# Fitting a minibinder to a Bdellovibrio HEAT repeat protein

A surface that mixes greasy side chains with charged ones poses a double problem: a binder must shield the former from water while leaving the latter solvated or paired. Here that surface is a largely helical site on a HEAT repeat domain-containing protein from an unclassified Bdellovibrio, and the binder has 72 residues and two helices.

Target sequence: MSQFGKFHLLSAVALIAGIYWFNHSHNAAVITDDSVAADTVVKSQNSAMKSQPSPMAQIPSATIASNPSTQPAAMPRTQFSPRLERQVNYVAMMLSRPDVALPPEASKADHLTSEEIQQLGSAVIDTNQNHSVRRASIYLLSKAGAKAIPALGTIVMTNFKASAQETETPLRVTALESLDRLTDNSKEVLPILEKTIDVQQNKTLTFLASISAGGIRHGKPGKLTRAINMMIQEKLASKDNGQ

Starting binder: MLSREEKRERQRAVKRKLYSFEEKENKIFIAETEKVLSENPGLSGEKRASLQRALAKWKDLLAEAQEKKAAL

In silico complex, binder last:
């Protein structure tokens, strides 16, 4: 684990998700085996920034309109309050620079209003939103403490297309781990995890949510965080031998 | 430096540990959920159905973990 600043947390979680996904091979992992694993994740992030039509039901009728010179209404991107937009853009820039320490004040989230928390949550699940902004949004939510619980819950419950697993799964894993780390709020978190197990179609997310919920039921909250750390340690150990 | 063969073997060992962890955890989830269902006849129909859906998912995940482990 790097000694450089704590702003690498989102990158570490993305690595955790990639390692876990790689080792739990399912539909997306079979596709990933056709390309070298780490580079494929980076390319997928670039592809996620392309302007592709969203499958969101809000605009199905726009695709039916036969008026090519009248553009369908652009799918709404999540909007931020002006101060939140500046903070999100700054965090997004800083997360793209792995060697730059993020000042703790810049990632401070304890002043966010309930409306701003909702805006961050909406941005994380918004497939039309810039991916670096989505990553910054989940990073800030992970710092917002218990007031982020409803937004984090919406994120982990939100399904996505199987073809988007490389882009979407790491965002949800970050949200799950953030919920798991709120050990003082396990009473509020448990129903969210149980609902996620019920409605989430992604098998990896269902399993991870079950680990977290099981830890809470056994009086040992934070089990998912500990399991993820174990997986990282196992993966690092398998790479470091003989080098 | 480890050979390419030795690196593959270590990757298989990591996968075996992970699939064994999945297998163990899903068995626990199944056993606990079956116990809750049997010991709580007063559960609402909606709560009972939710637990039954979770149980089905964990049984599917268990079978998948066992299959992946056997294929190593």
């Amino acid at each position: 684990m790097s000694q450089f600043g704590k702003f690498h947390l989102l990158s570490a979680v993305a690595l955790i998700a990639g390692i876990y996904w790689f080792n739990h091979s399912h539909n997306a992992a079979v596709i990933t085996d056709d390309s070298v694993a780490a580079d494929t994740v980076v390319k997928s992030q670039n592809s996620a920034m392309k302007s592709q039509p969203s499958p969101m039901a809000q605009i199905p009728s726009a695709t039916i309109a036969s008026n090519p010179s009248t553009q369908p209404a652009a799918m709404p991107r999540t909007q931020f309050s002006p101060r939140l937009e500046r903070q999100v853009n700054y965090v997004a820039m800083m997360l793209s620079r792995p060697d730059v320490a993020l000042p703790p004040e810049a990632s401070k989230a304890d002043h966010l209003t309930s409306e701003e928390i909702q805006q961050l949550g909406s941005a994380v699940i918004d497939t039309n939103q810039n991916h670096s902004v989505r990553r910054a949004s989940i990073y800030l939510l992970s710092k917002a403490g218990a007031k982020a619980i409803p937004a984090l819950g919406t994120i982990v419950m939100t399904n996505f297309k199987a073809s988007a697993q490389e882009t979407e799964t790491p965002l949800r894993v970050t949200a799950l781990e953030s919920l798991d780390r709120l050990t003082d709020n396990s009473k509020e978190v448990l129903p969210i995890l149980e609902k996620t197990i019920d409605v989430q179609q992604n098998k990896t997310l269902t399993f991870l949510a079950s680990i977290s919920a099981g830890g809470i039921r056994h009086g040992k909250p934070g089990k998912l965080t500990r399991a993820i750390n174990m997986m990282i340690q196992e993966k690092l150990a398998s790479k470091d031998n003989g080098q | 430096m480890l050979s390419r063969e030795e690196k593959r073997e270590r990757q298989r060992a990591v996968k075996r540990k992970l699939y064994s962890f999945e297998e163990k955890e899903n068995k626990i989830f199944i056993a606990e959920t079956e116990k809750v269902l049997s010991e709580n006849p007063g559960l609402s129909g909606e709560k009972r159905a939710s637990l039954q859906r979770a149980l089905a998912k964990w049984k599917d995940l268990l079978a998948e973990a066992q299959e992946k482990k056997a294929a190593l």

All structures and binding outcomes here are computed, not measured in the lab. Each mutant carries substitutions in the binder and is compared with the parent, the best design so far.

## 1. Glu25Asp + Asp60Asn

Glu25 in helix 1 lies against the target's Phe207 and pairs with its Lys223, while Asp60 in helix 2 pairs with target Lys203. Does this mutant make a better binder?

No, it is predicted to be far poorer, and no reliable pose emerges. Shortening one acid and neutralizing the other may weaken both salt bridges.

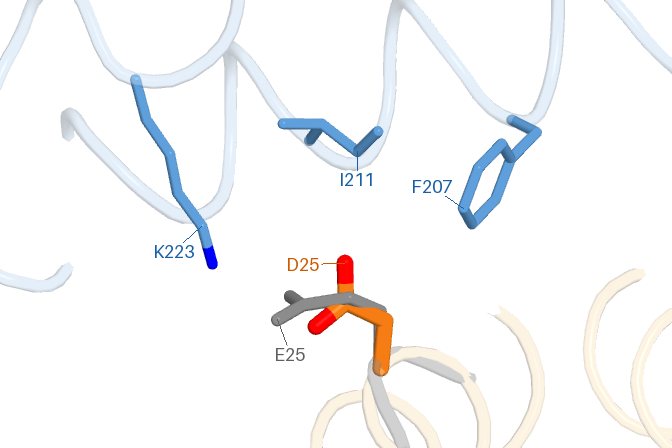
Glu25Asp is laid onto the parent's pose, with the old side chain gray, the new one orange, and target Phe207, Ile211 and Lys223 blue. Dashes in these pictures mark polar contacts in a single prediction; the text goes by what most predictions agree on, which may be fewer bonds.

## 2. Arg10Leu + Tyr19Met

In helix 1, Arg10 rests on target Asn241 and Tyr19 grazes target His24. Is this mutant at least as good as the parent?

No, its predicted binding falls far short. The binder sits differently, and neither new residue holds a contact. The modest contacts lost do not readily explain so large a drop.

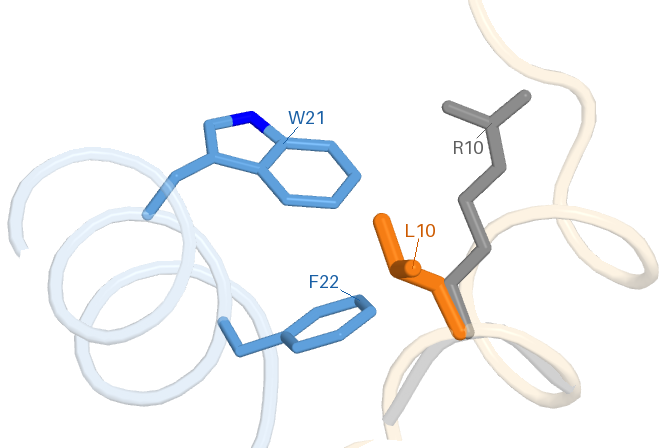
Arg10Leu appears near target Trp21 and Phe22, with the parent laid onto the new pose.

## 3. Lys17Arg + Phe29Leu

Lys17 forms a salt bridge with target Glu234. Further along helix 1, Phe29 covers target Phe207, Ser210 and Ile211. What does replacing both mean for binding?

Predicted binding is greatly reduced, and the binder cannot be placed with confidence. Leucine may cover less of the patch, or arginine may pair differently, but their effects cannot be separated.

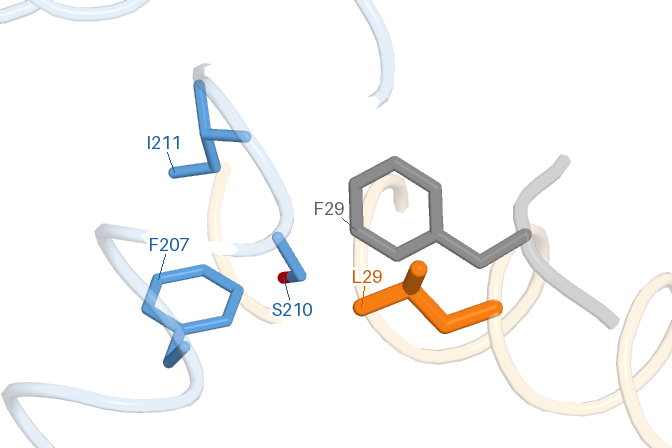
Phe29Leu is shown with target Phe207, Ser210 and Ile211.

## 4. Glu32Pro

Glu32 in helix 1 leans on target His218 and hydrogen-bonds to it. Is proline likely to hurt?

Yes, it is expected to hurt binding. The pose changes and Pro32 has no lasting contact. Proline cannot reproduce the side-chain hydrogen bond and may also distort the helix.

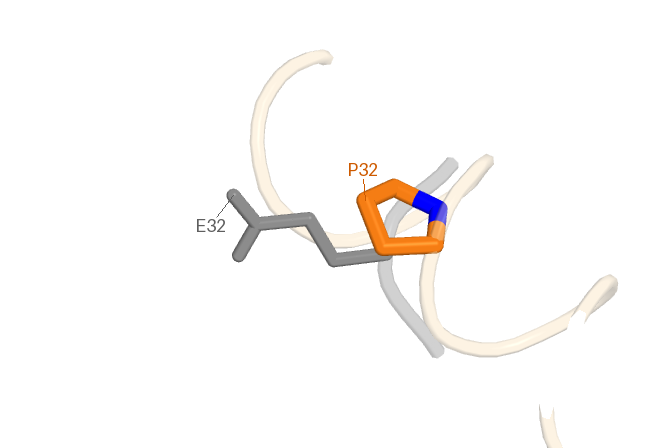
Glu32Pro is shown with the parent laid onto the new pose and no target residue close enough to draw.

## 5. Phe29Tyr

Suppose Phe29, seated on target Phe207, Ser210 and Ile211, gains a hydroxyl. What happens?

Modelled binding weakens sharply. In a different pose, Tyr29 meets target Lys220 and hydrogen-bonds to target Arg226. The original, mostly nonpolar patch probably accommodates the hydroxyl poorly.

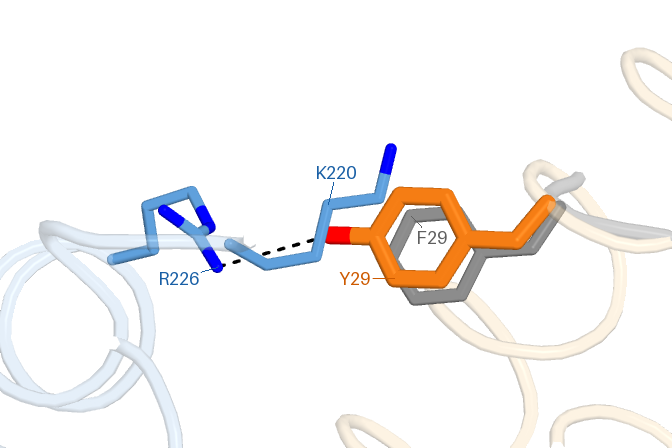
Phe29Tyr appears with target Lys220 and Arg226, with the parent laid onto the new pose.

## 6. Leu18Phe + Glu25Asp

Leu18 in helix 1 touches target Met231, and Glu25 engages target Phe207 and Lys223. With both replaced, is binding predicted to drop?

No, it is predicted to stay about level, and the parent is kept. The binder adopts another pose, where Phe18 brushes target Phe207 and Asp25 pairs with target Lys220 and Arg226. These new salt bridges may offset what is lost.

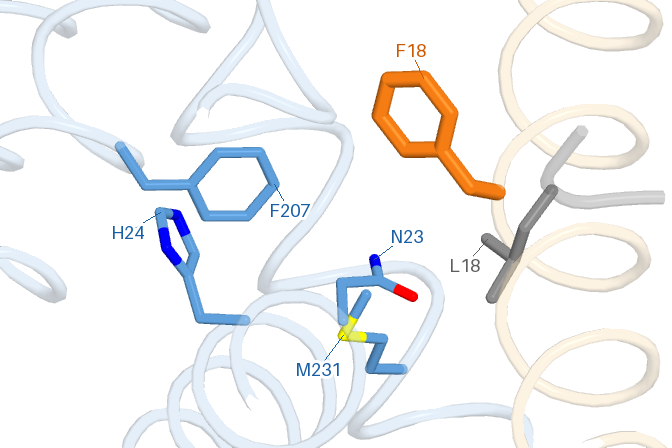
Leu18Phe is shown with target Asn23, His24, Phe207 and Met231.

## 7. Leu61Ile

Leu61 in helix 2 lies against target Lys203. Does its isomer make a better binder?

Yes, it is predicted to bind better, and this mutant becomes the parent. Ile61 still touches Lys203. Elsewhere, binder Lys15 and Lys68 reach target Asn23, binder Glu22 reaches target Tyr20, and binder Leu18 leaves target Met231. Branching nearer the backbone may subtly adjust how the helices settle.

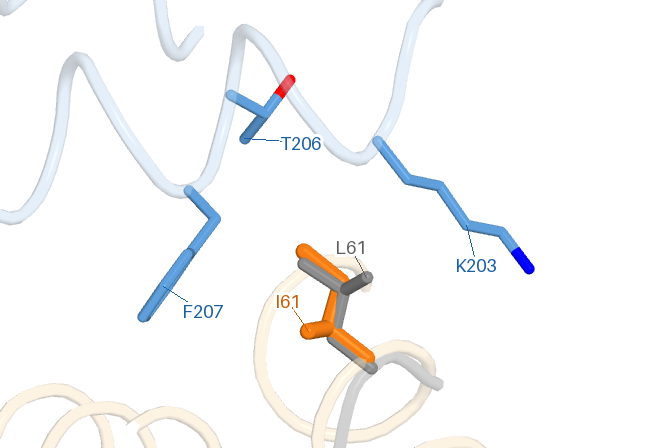
Leu61Ile is shown with target Lys203, Thr206 and Phe207.

## 8. Phe29Met

Methionine replaces the ring that covers target Phe207, Ser210 and Ile211. Does the mutant at least match the parent?

No, predicted binding falls far below it, with no dependable pose. A flexible, unbranched chain may fit this patch less snugly.

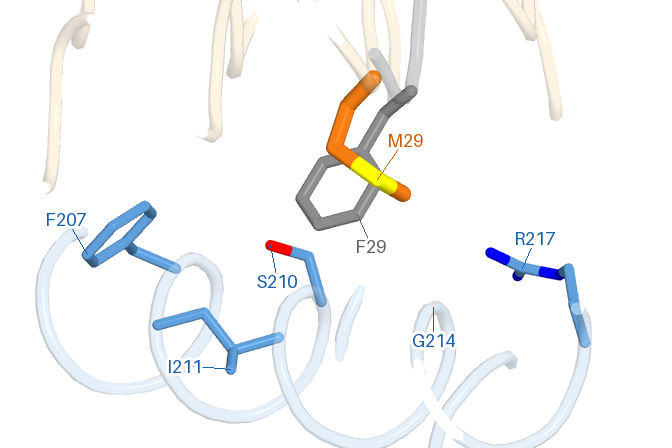
Phe29Met is shown with target Phe207, Ser210, Ile211, Gly214 and Arg217.

## 9. Leu2Val + Arg53Glu

Leu2, in a loop, touches target Gly242, and Arg53 in helix 2 pairs with target Asp198. What is the consequence of changing both?

Computed binding is much reduced. The pose differs, and neither new residue keeps a partner. Turning a salt bridge into repulsion between acids is a plausible cause, though Leu2Val may contribute.

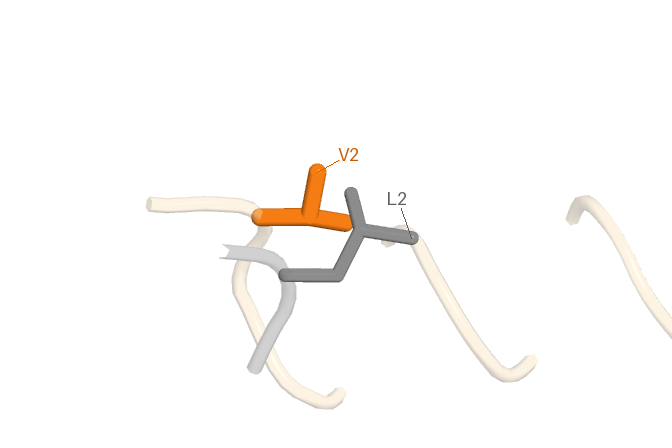
Leu2Val is shown with the parent laid onto the new pose and no target residue within drawing range.

## 10. Glu32Leu

Glu32 hydrogen-bonds to target His218. Is leucine likely to harm the interaction?

Yes, the predicted harm is severe, and no convincing pose remains. Leucine suits helices, so its failure alongside proline's suggests that the polar contact itself matters.

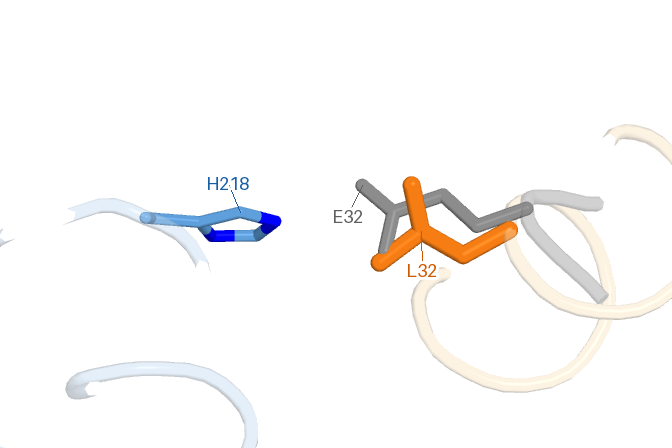
Glu32Leu is laid onto the parent's pose beside target His218.

## 11. Leu2Thr + Glu64Thr

Leu2 touches target Gly242, while Glu64 in helix 2 hydrogen-bonds to target His24 and pairs with target Lys203. What happens if both become threonine?

Binding is expected to weaken greatly. Neither threonine holds a contact, and the pose shifts, with helix 1 trading contacts at target Tyr20 and Asn23 for Met230 and Met231. Short, neutral threonine probably cannot stand in for Glu64, although that substitution is not tested alone.

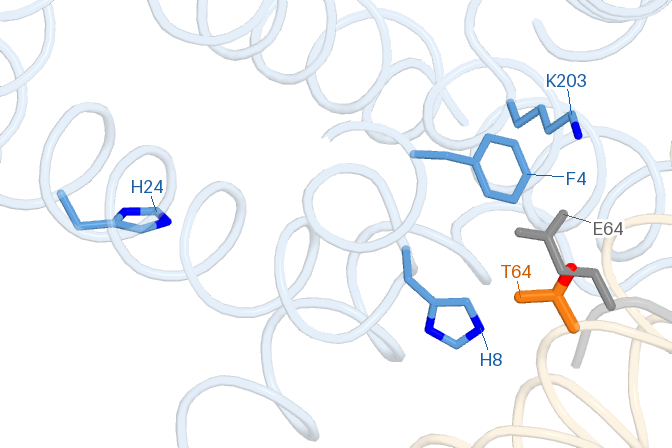
Glu64Thr is shown with target Phe4, His8, His24 and Lys203.

## 12. Leu2Arg + Leu18Arg

In this parent, Leu2 meets target Gly242 and Leu18 nestles against target Ile19, Tyr20 and Asn23. Assuming both become arginine, is binding predicted to drop?

Yes, a drop is predicted. Arg2 has no stable partner, Arg18 only skims target Met231 and Lys235, and binder Lys15 and Tyr19 lose target Asn23. A charge may be unwelcome in Leu18's largely nonpolar surroundings, but either substitution could be responsible.

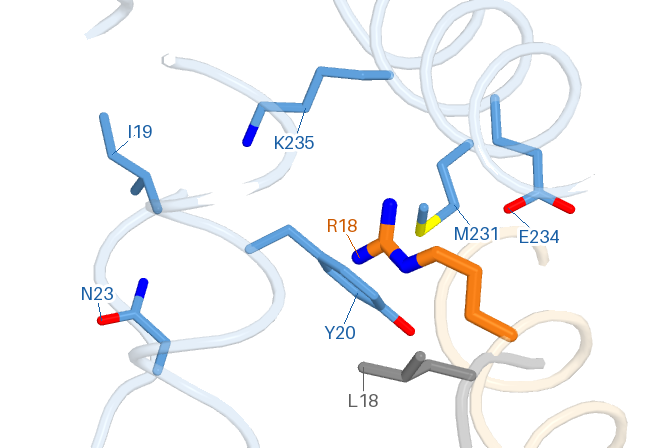
Leu18Arg is shown with target Ile19, Tyr20, Asn23, Met231, Glu234 and Lys235.

## 13. Val14Phe + Trp58Tyr

Val14 in helix 1 scarcely reaches target Ile19. Trp58 in helix 2 rests on target Ile197 and Ser210, hydrogen-bonding to the serine. Does this mutant bind better than the parent?

Yes, predicted binding improves, and both substitutions are carried forward. Phe14 presses against target Ile19, Glu234 and Lys235, while Tyr58 keeps the bond to Ser210. Binder Arg10 and Tyr19 lose hydrogen bonds to the target's backbone. The larger residue at 14 may fill unused space, though the credit belongs to the pair.

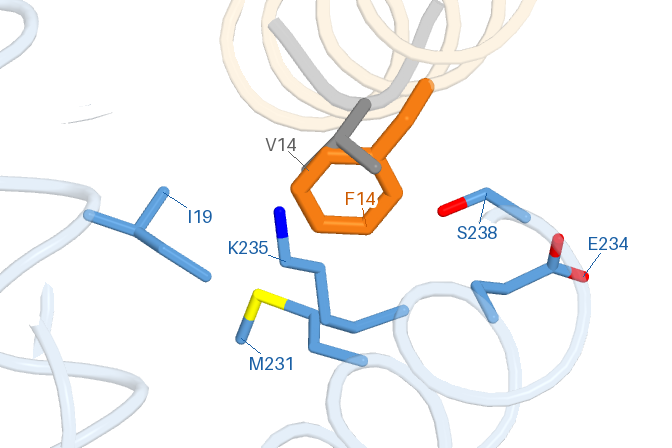
Val14Phe is shown with target Ile19, Met231, Glu234, Lys235 and Ser238.

## 14. Glu22Met + Ser50Val

Glu22 in helix 1 hydrogen-bonds to target His24 and lies on target Phe207, while Ser50 in helix 2 grazes target Asp198. Does this mutant clear the bar set by the parent?

Yes, it is predicted to surpass the parent, and takes its place. Met22 stays on Phe207 and Val50 settles against Asp198. As the pose shifts, binder Ile61 reaches target Phe207, and binder Tyr58 trades its hydrogen bond to target Ser210 for contact with target Ile197. Helix 1 loses contacts with target Tyr20 and Asn23. Together, the substitutions may improve nonpolar packing enough to outweigh these losses.

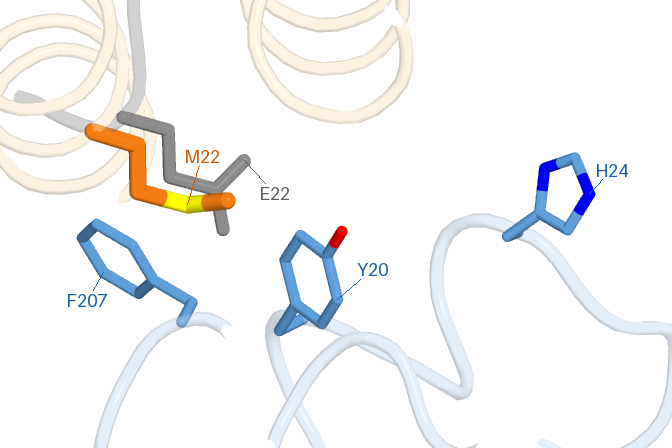
Glu22Met is shown with target Tyr20, His24 and Phe207.

## 15. Ile28Asp + Phe29Leu

Ile28 in helix 1 has no regular target partner, whereas Phe29 covers target Phe207, Ser210 and Ile211. How does this pair of substitutions affect binding?

Predicted binding is essentially unaltered, so the parent stays. Asp28 makes no lasting contact, Leu29 retains only Ser210, and binder Tyr58 now also touches that serine. Leucine is tolerated here, unlike in mutant 3, perhaps because the surrounding interface or the accompanying substitution differs.

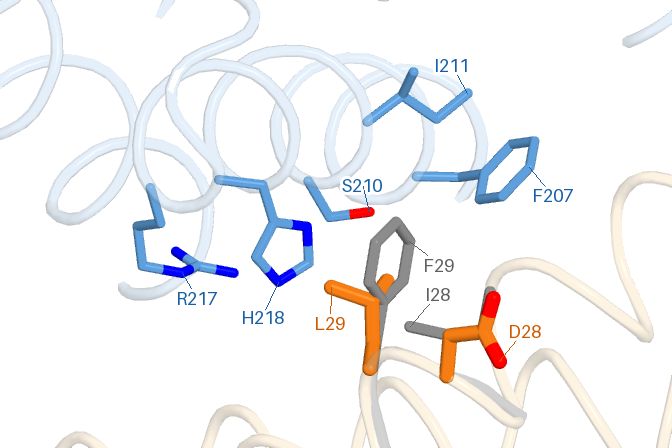
Ile28Asp + Phe29Leu is shown with target Phe207, Ser210, Ile211, Arg217 and His218.

## What does this target want from a binder?

The best design is mutant 14, which carries Val14Phe + Glu22Met + Ser50Val + Trp58Tyr + Leu61Ile. Its interface is confidently modelled, and it is predicted to bind far better than the starting binder.

Final binder: MLSREEKRERQRAFKRKLYSFMEKENKIFIAETEKVLSENPGLSGEKRAVLQRALAKYKDILAEAQEKKAAL

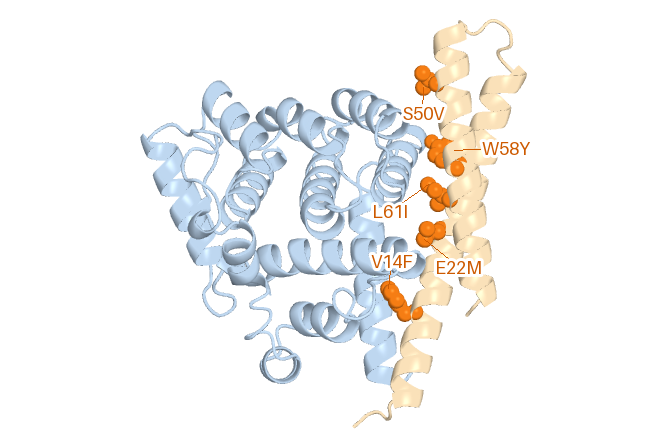
The final complex has the target in pale blue, the binder in pale orange, and side chains that differ from the start as orange spheres.

The predictions favor a nonpolar center, with binder Phe21, Met22, Phe29 and Ile61 gathered around target Phe207. Phenylalanine is the safest choice at 29, where tyrosine and methionine fare badly and leucine passes in only one setting. On the flanks, they favor aromatic Phe14 against target Glu234 and Lys235, Tyr58 against target Ile197, and compact Val50 against target Asp198, though each of these, like Met22, arrives with a second substitution.

Around that center, the predictions favor complementary polar groups. Binder Lys17 and Arg53 pair with target Glu234 and Asp198, and binder Lys57 hydrogen-bonds to the target's backbone. Among the binder's acids, Glu25 meets target Lys223, Glu32 meets target His218, and Asp60 and Glu64 share target Lys203. The predictions argue against proline or leucine at 32 and, less directly, against reversing the charge at 53, neutralizing 60 or 64, or placing arginine at 18.